Researcher: The target is a bacterial SnoaL-like domain-containing protein: MDVRATIDTYLRAWMQQDPDLIVTIFTDDATYHERVLQEPIRTRAGIRDYWRTKVVEGQADIDARLLNLYTATDGTTVIAEWEATFDDRVQGQRKRMREVAILEFAGEQIASLREYWASDVIG

The starting antibody Fv, numbered sequentially along each chain, is: VH: QVQLVQSGAEVKKPGASVKVSCKASGYTFTEYAIHWVRQAPGQGLEWMGRIFILSGLAKYAPRLQDRVTMTRDTSTSTVYMELSSLRSEDTAVYYCARMTAFGRAYWGQGTTVTVSS VL: DVVMTQSPLSLPVTLGQPASISCKSSQSLLGPKVPNQLNWFQQRPGQSPRRLIYWASKRVSGVPDRFSGSGSGTDFTLKISRVEAEDVGVYYCMQDLYLPYTFGQGTRLEIK

Co-folded model of the target and the binder:
């Protein structure tokens, strides 16, 4: 099982701003917790629409790099840490971000993603 | 102060390659992309592509993607643009720019590349 | 590719008079939650370009207030309320919503 390839696809889809590529790594009924204390985005269709608005329209010049990848002893939970910089078109700010994602896999696809992130304004 | 300083003018024959450098200073080099834009004599501006410094990933204009390569050297804060299989229509001033989706853009001084037989 | 069409391509103006430049895009540059991704650049003779306007209407810090941008979606305008001698040059609109980024053909502004 190549979870690294799935994470690499996530980061590539983000940098390419490709909502059609991103949904290929999620299960049909996946949950996407961009803010873990709020209702998740549900399903591939929901994730595609969220990325169209948030990533394609809302961001530019997205540069991202994987920092660390950990697999839990259950064999299906993955913790990934990455960094990124991007233009936030909504706020008019260049940002840097550090993120930890907790991913629950079903096969090679993500069934659940929870994001924990911090960001700074850099420009 | 953000500054982009480019390498000097080049004269090339058709079929050759050219590699233009762009040295950045005055900001954290890995935090911004560098774009390349060219301008043929008496003509308008053409976006050629951009390179991400952190990842090294580049995106090129489709018209040029078979002939253009962008690289960076983080140890010298320098970006390179290489254009191969040169033609007379590649005669232009080549600019690097630090350009986000908003606010001020920062441009290099330009590098004239002349392709003549 | 998004095609950007400027008019006029040549614009002679008397000092102190207004100038207006049109830019039309082949696709909407407005997103649901983001401003129009339309920029205006000025290139004075012998110089690198500089951004005057981003998001269709926002002036870059230090750009004189005689420059203003307007428009939305596909139709955009740059106006100079009173042309000064230093305004001579070529003006380009540029979209940066869809890759590849694309410029208009340029409008050459000259003093009569």
């Amino acid at each position: 099982m190549d979870v690294r390839a799935t994470i690499d696809t996530y980061l590539r889809a983000w940098m390419q701003q490709d909502p059609d590529l991103i949904v290929t790594i999620f299960t049909d009924d996946a949950t996407y917790h961009e803010r873990v204390l709020q209702e998740p985005i549900r399903t591939r269709a929901g994730i595609r629409d969220y990325w169209r608005t948030k990533v394609v329209e809302g961001q530019a010049d997205i540069d991202a790099r994987l920092l660390n990848l950990y697999t839990a002893t259950d064999g299906t939970t993955v913790i990934a840490e990455w960094e990124a910089t991007f233009d936030d078109r909504v706020q008019g700010q260049r940002k840097r971000m550090r993120e930890v994602a907790i991913l629950e896999f079903a096969g090679e696809q993500i069934a659940s993603l929870r994001e924990y992130w911090a960001s700074d304004v850099i420009g | 102060q953000v500054q982009l300083v480019q390498s000097g003018a080049e004269v090339k024959k058709p079929g050759a390659s050219v590699k233009v450098s762009c040295k950045a200073s005055g900001y954290t080099f890995t935090e911004y992309a560098i774009h390349w834009v060219r301008q043929a004599p008496g003509q308008g501006l053409e976006w050629m592509g951009r390179i991400f410094i952190l990842s090294g990933l580049a995106k090129y204009a489709p018209r040029l993607q078979d002939r253009v390569t962008m690289t960076r050297d983080t140890s010298t804060s320098t970006v390179y643009m290489e254009l191969s299989s040169l033609r007379s229509e590649d005669t232009a001033v080549y600019y690097c720019a630090r350009m986000t989706a908003f606010g001020r853009a920062y441009w290099g001084q330009g590098t004239t590349v002349t392709v003549s037989s | 590719d998004v095609v950007m069409t400027q008019s006029p391509l040549s614009l002679p103006v008397t000092l102190g008079q207004p100038a207006s430049i049109s830019c039309k895009s082949s696709q909407s540059l407005l997103g649901p939650k983001v401003p129009n991704q339309l920029n205006w650049f000025q290139q004075r003779p012998g110089q690198s370009p500089r951004r005057l306007i981003y998001w269709a209407s926002k002036r870059v810090s230090g750009v004189p207030d005689r420059f203003s941008g307007s428009g939305s979606g596909t139709d955009f305008t740059l106006k100079i309320s009173r042309v000064e001698a230093e305004d001579v040059g070529v003006y380009y609109c540029m979209q940066d919503l869809y890759l590849p980024y694309t410029f208009g053909q340029g409008t050459r502004l000259e003093i009569k």

Modeller: All structures and binding effects here are computed estimates that would need experimental confirmation.

Researcher: VL P35 only grazes target R89. Before I order VL P35Q, does it hurt binding?

Modeller: No, it's predicted to be essentially neutral. The glutamine makes no lasting contact, and the proline probably had little to contribute. The starting design remains the current lead.

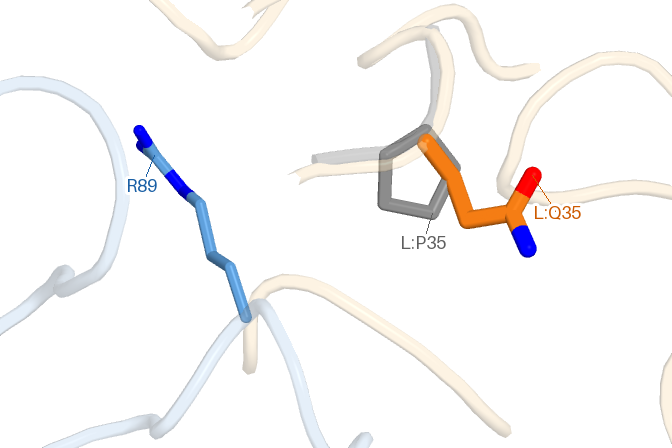
VL P35Q beside target R89, with the old side chain gray, the new one orange and target residues blue. Each close-up shows one of several predicted models, with close polar atoms joined by dashes; the description keeps to bonds found in a majority of the models.

Researcher: VH R50 forms a salt bridge with target D61, while VH S55 touches target M15 and hydrogen-bonds to D63 through both backbone and side chain. After VH R50S and S55R, does the antibody bind more or less avidly?

Modeller: Far less avidly, the predictions suggest. No reliable pose emerges, so the new contacts are unknown. Removing the salt bridge or crowding the serine's site could be responsible.

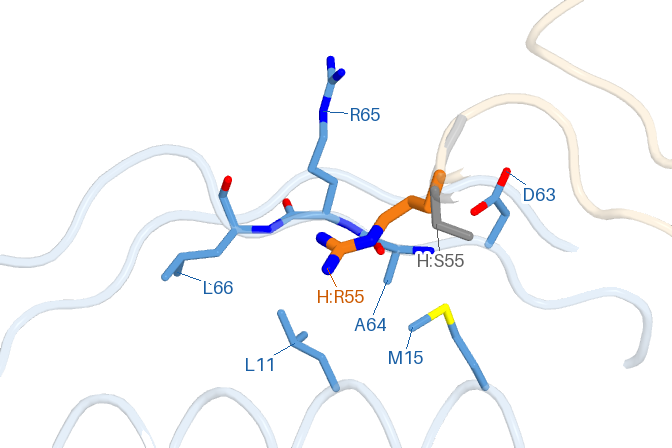
VH S55R, laid onto the earlier design's pose, near target M15, D63 and R65.

Researcher: VH L54 rests against target R65 and E83, its backbone bonding to D63. VH F102 lies against target D87, G92 and Q93. Say we engineer in VH L54G and F102R. Gain, loss, or no real change?

Modeller: A large predicted loss. The pose is uncertain, but both changes remove hydrophobic side chains, so lost packing is a plausible cause.

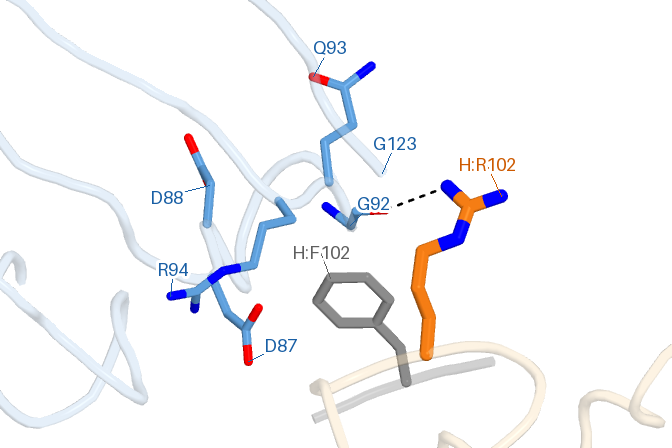
VH F102R with target D87, G92, Q93 and R94.

Researcher: VL P32 leans on target E57. How would binding shift with VL P32V plus VH S55D, replacing the serine that bonds to target D63?

Modeller: It is predicted to weaken sharply. There is no trustworthy pose to inspect. An aspartate beside target D63 could repel it, though the proline's removal may also matter.

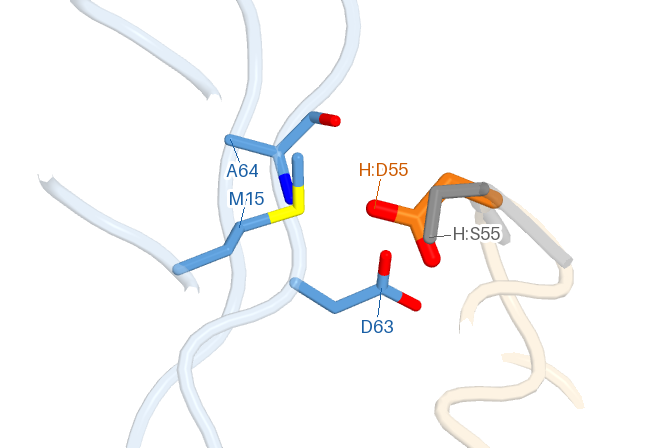
VH S55D, laid onto the earlier design's pose, near target M15, D63 and A64.

Researcher: VH F52 covers target M15, D61, I62 and D63, and VL G31 just brushes target E57. Before I order VH F52R with VL G31V, do they hurt binding?

Modeller: No, they're predicted to help, and this variant becomes the current lead. The arginine hydrogen-bonds to the backbones of target M15 and I62. The valine takes over from VL P32 against target E57, and VL L97 gains a backbone hydrogen bond to target R89. Either change could account for the benefit.

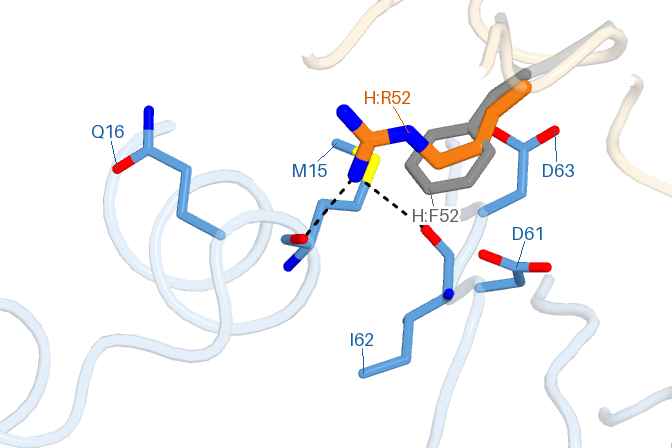
VH F52R with target M15, D61, I62 and D63.

Researcher: VH A33 sits against target D61, and VL P35 skims target R89 and V90. After VH A33I and VL P35L, is binding more or less avid?

Modeller: Apparently neither; predicted binding looks unchanged, so the current lead stays. Isoleucine still touches target D61, while leucine finds no stable partner. VH L54 gains packing against target D63 and VL L97 loses its bond to target R89, which may cancel out.

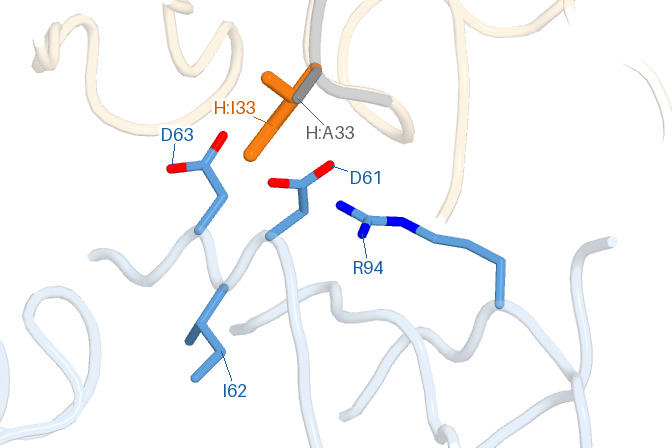
VH A33I with target D61, I62, D63 and R94.

Researcher: VH Y32 lies along target R94 and hydrogen-bonds to the backbone of I122. Say we introduce VH Y32R. Gain, loss, or no real change?

Modeller: A predicted loss. The arginine still touches target R94, but brings a like charge close and gives up the I122 bond. The salt bridge from VH E31 to target R96 also disappears. A neutral aromatic side chain seems to suit this spot better.

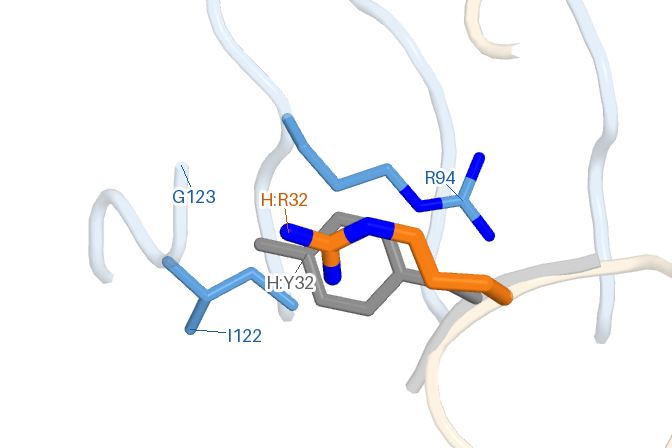
VH Y32R with target R94, I122 and G123.

Researcher: VH S55 hydrogen-bonds to target D63, and the backbone of VL L97 to target R89. How would binding shift with VH S55Y and VL L97D?

Modeller: It is expected to weaken greatly. Tyrosine touches target M15 and keeps the backbone bond to D63, but the side-chain bond goes, as does the bond from VH R52 to target I62. The aspartate forms a salt bridge with target R89, so I suspect the loss of the small serine, though neither change is isolated.

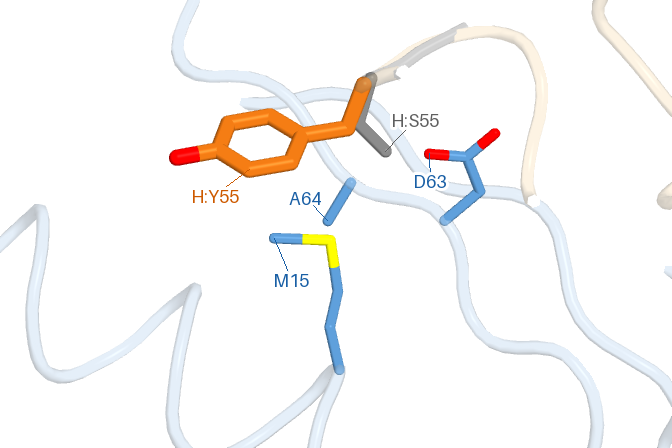
VH S55Y with target M15, D63 and A64.

Researcher: VH A101 touches target D87 and bonds to it through the backbone, while VL V34 rests on target R89. Before VH A101K and VL V34R go on the order sheet, do they hurt?

Modeller: Yes, predicted binding suffers. Lysine keeps the backbone bond and touches target A60, forming no salt bridge with D87. Arginine bonds to the backbone of target E57 but sits near the positive R89. VH A33, H35 and R50 all lose hold of target D61, which may be the main cost.

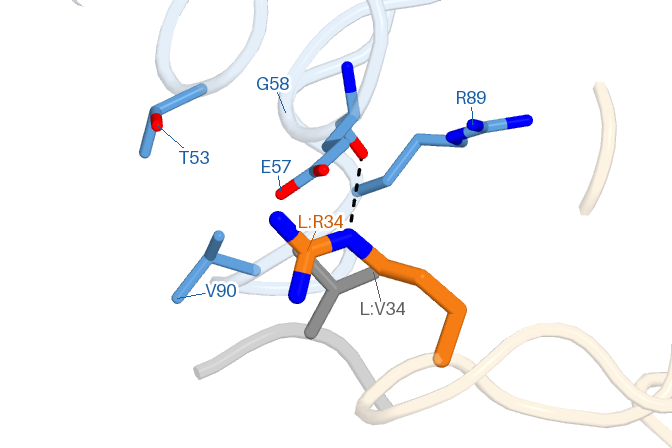
VL V34R with target E57, R89 and V90.

Researcher: VH L54 still lies against target R65 and E83. After VH L54G alone, does the antibody bind more or less avidly?

Modeller: Neither, by the predictions, so leucine stays. Glycine keeps the backbone bond to target D63, although the side-chain packing and the bond from VH I53 to D63 vanish. The leucine appears dispensable, which casts suspicion on VH F102R in the earlier pair, albeit in a different background.

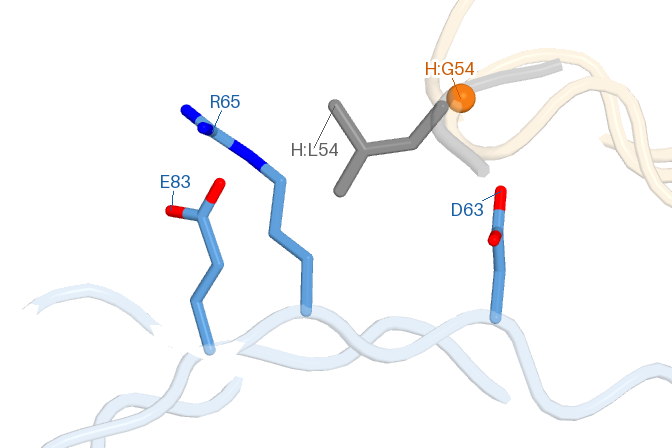
VH L54G with target D63, R65 and E83.

Researcher: Say we make VH A101T, where alanine touches target D87 and bonds to it through the backbone. Gain, loss, or no real change?

Modeller: A predicted gain, making this the current lead. Threonine keeps the backbone bond and adds a side-chain hydrogen bond to target D87. Its short reach probably places the hydroxyl well for that carboxylate.

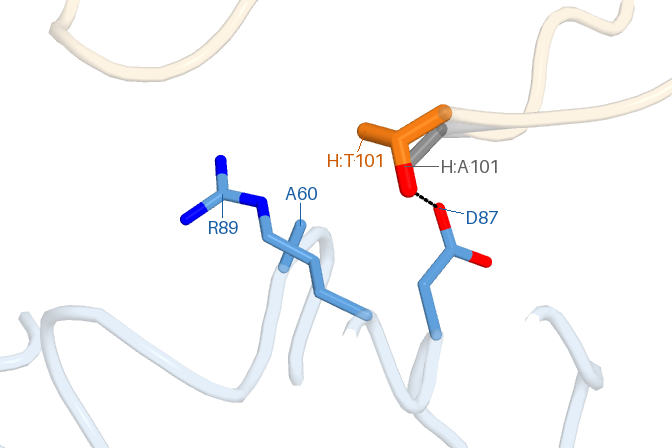
VH A101T with target A60, D87 and R89.

Researcher: How would binding shift with VH L54T, replacing the leucine against target R65 and E83?

Modeller: Predicted binding hardly shifts, and the current lead stands. Threonine retains the backbone bond to target D63 and contact with R65, but no longer reaches E83. Again, the backbone seems to matter more here than the side chain.

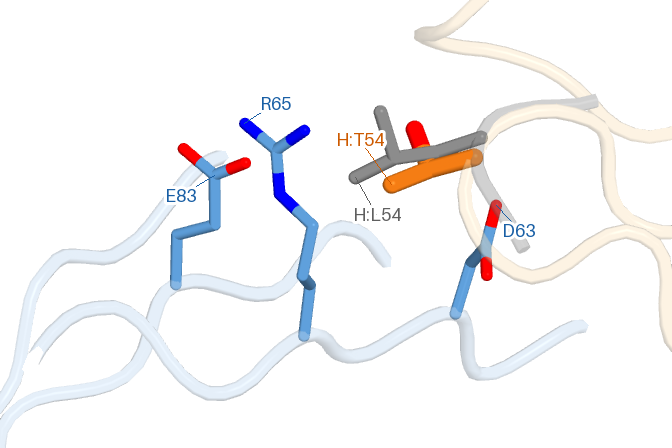
VH L54T with target D63, R65 and E83.

Researcher: VH E31 forms a salt bridge with target R96, touches T85 and I122, and bonds through its backbone to R94. VH R52 bonds to the backbones of target M15 and I62. Before I order VH E31R with R52L, do they hurt binding?

Modeller: No, they help in the predictions, and both enter the current lead. Leucine fits against target M15, D61, I62 and D63. VH S55 regains target M15, and VH F102 reaches target G123. VH R31 keeps the backbone bond and the target I122 contact, but trades the salt bridge for a like charge near R96. Better packing may outweigh that repulsion, though the two changes can't be separated.

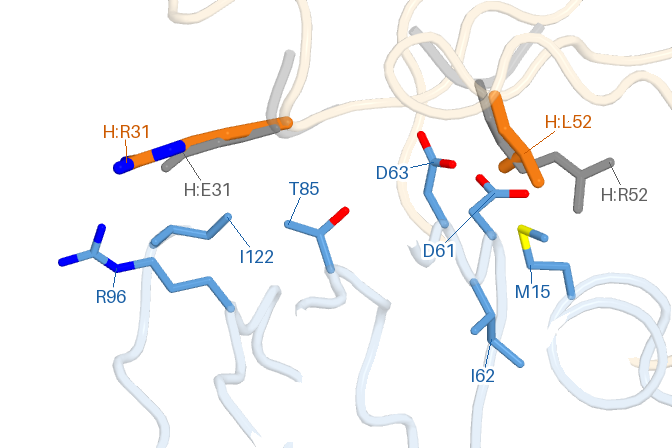
VH R52L and E31R with target M15, D61, I62, D63, R96 and I122.

Researcher: VH A33 touches target D61, and VL L97 has its backbone bond to target R89. After VH A33S and VL L97N, is binding more or less avid?

Modeller: Computed binding looks unchanged, so neither is kept. Each new side chain adds a hydrogen bond to its existing partner, but VL Q37 loses its bond to target R89. That loss, and the cost of stripping water from polar groups, may offset the additions.

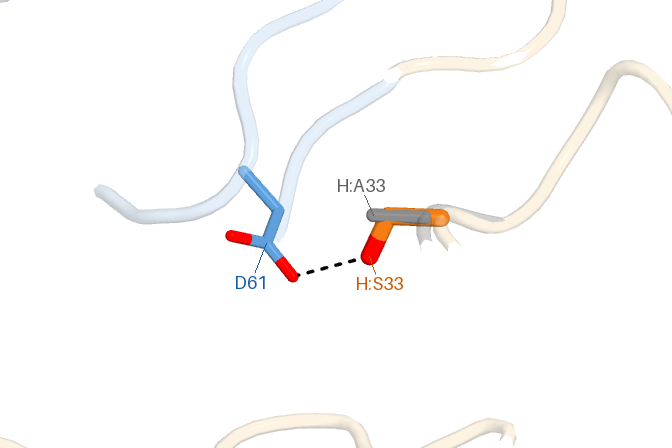
VH A33S with target D61.

Researcher: VH R31 sits near target R96, and VL Y98 rests on target V56. Say we engineer in VH R31D and VL Y98H. Gain, loss, or no real change?

Modeller: No real change is predicted, and the current lead stays. Aspartate restores the salt bridge to target R96, while histidine has no steady contact and VH F102 loses target G123. These effects may balance, or charge at VH 31 may matter little.

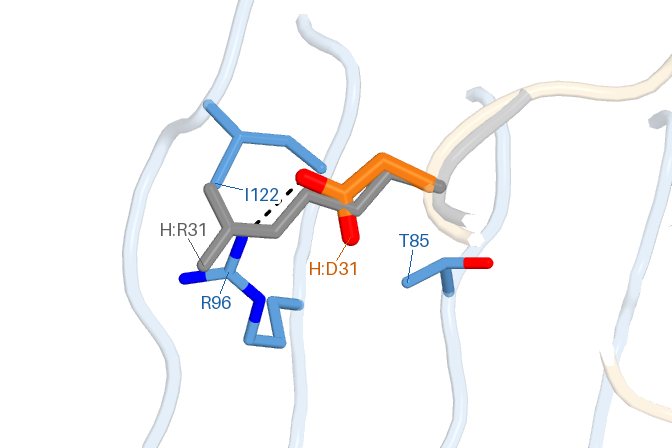
VH R31D with target T85, R96 and I122.

Researcher: Which variant ranks highest overall?

Modeller: The one carrying VH E31R, F52L and A101T with VL G31V, predicted to bind far better than the start: VH: QVQLVQSGAEVKKPGASVKVSCKASGYTFTRYAIHWVRQAPGQGLEWMGRILILSGLAKYAPRLQDRVTMTRDTSTSTVYMELSSLRSEDTAVYYCARMTTFGRAYWGQGTTVTVSS VL: DVVMTQSPLSLPVTLGQPASISCKSSQSLLVPKVPNQLNWFQQRPGQSPRRLIYWASKRVSGVPDRFSGSGSGTDFTLKISRVEAEDVGVYYCMQDLYLPYTFGQGTRLEIK

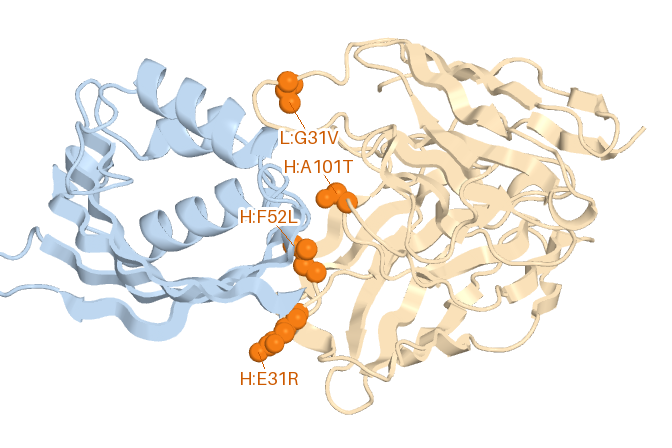
The final complex, with the target pale blue, the binder pale orange and side chains that differ from the start as orange spheres.

Researcher: What does this target want from a binder?

Modeller: The predictions favor well-placed polar partners for its aspartates: VH H35 and R50 for target D61, the VH 53 to 55 backbone and the small S55 hydroxyl for target D63, and VH T101 for target D87. That threonine is the only gain traced to a single change.

Around these, they favor aromatics at VH 32 and 102, near target R94. Leucine at VH 52 against target M15 and I62, and valine at VL 31 against target E57, also appear suitable, though each arrives with another change. VL V34, Q37, D96 and L97 hold target R89. VH 31, 33 and 54 and VL 35 seem tolerant.

They argue against arginine at VH 32 and, less certainly because the changes are paired, against bulky or charged residues at VH 55, removing VH R50, or positive charges at VH 101, VH 102 and VL 34. An added hydrogen bond or salt bridge is not expected to pay off reliably when existing contacts are lost along the way.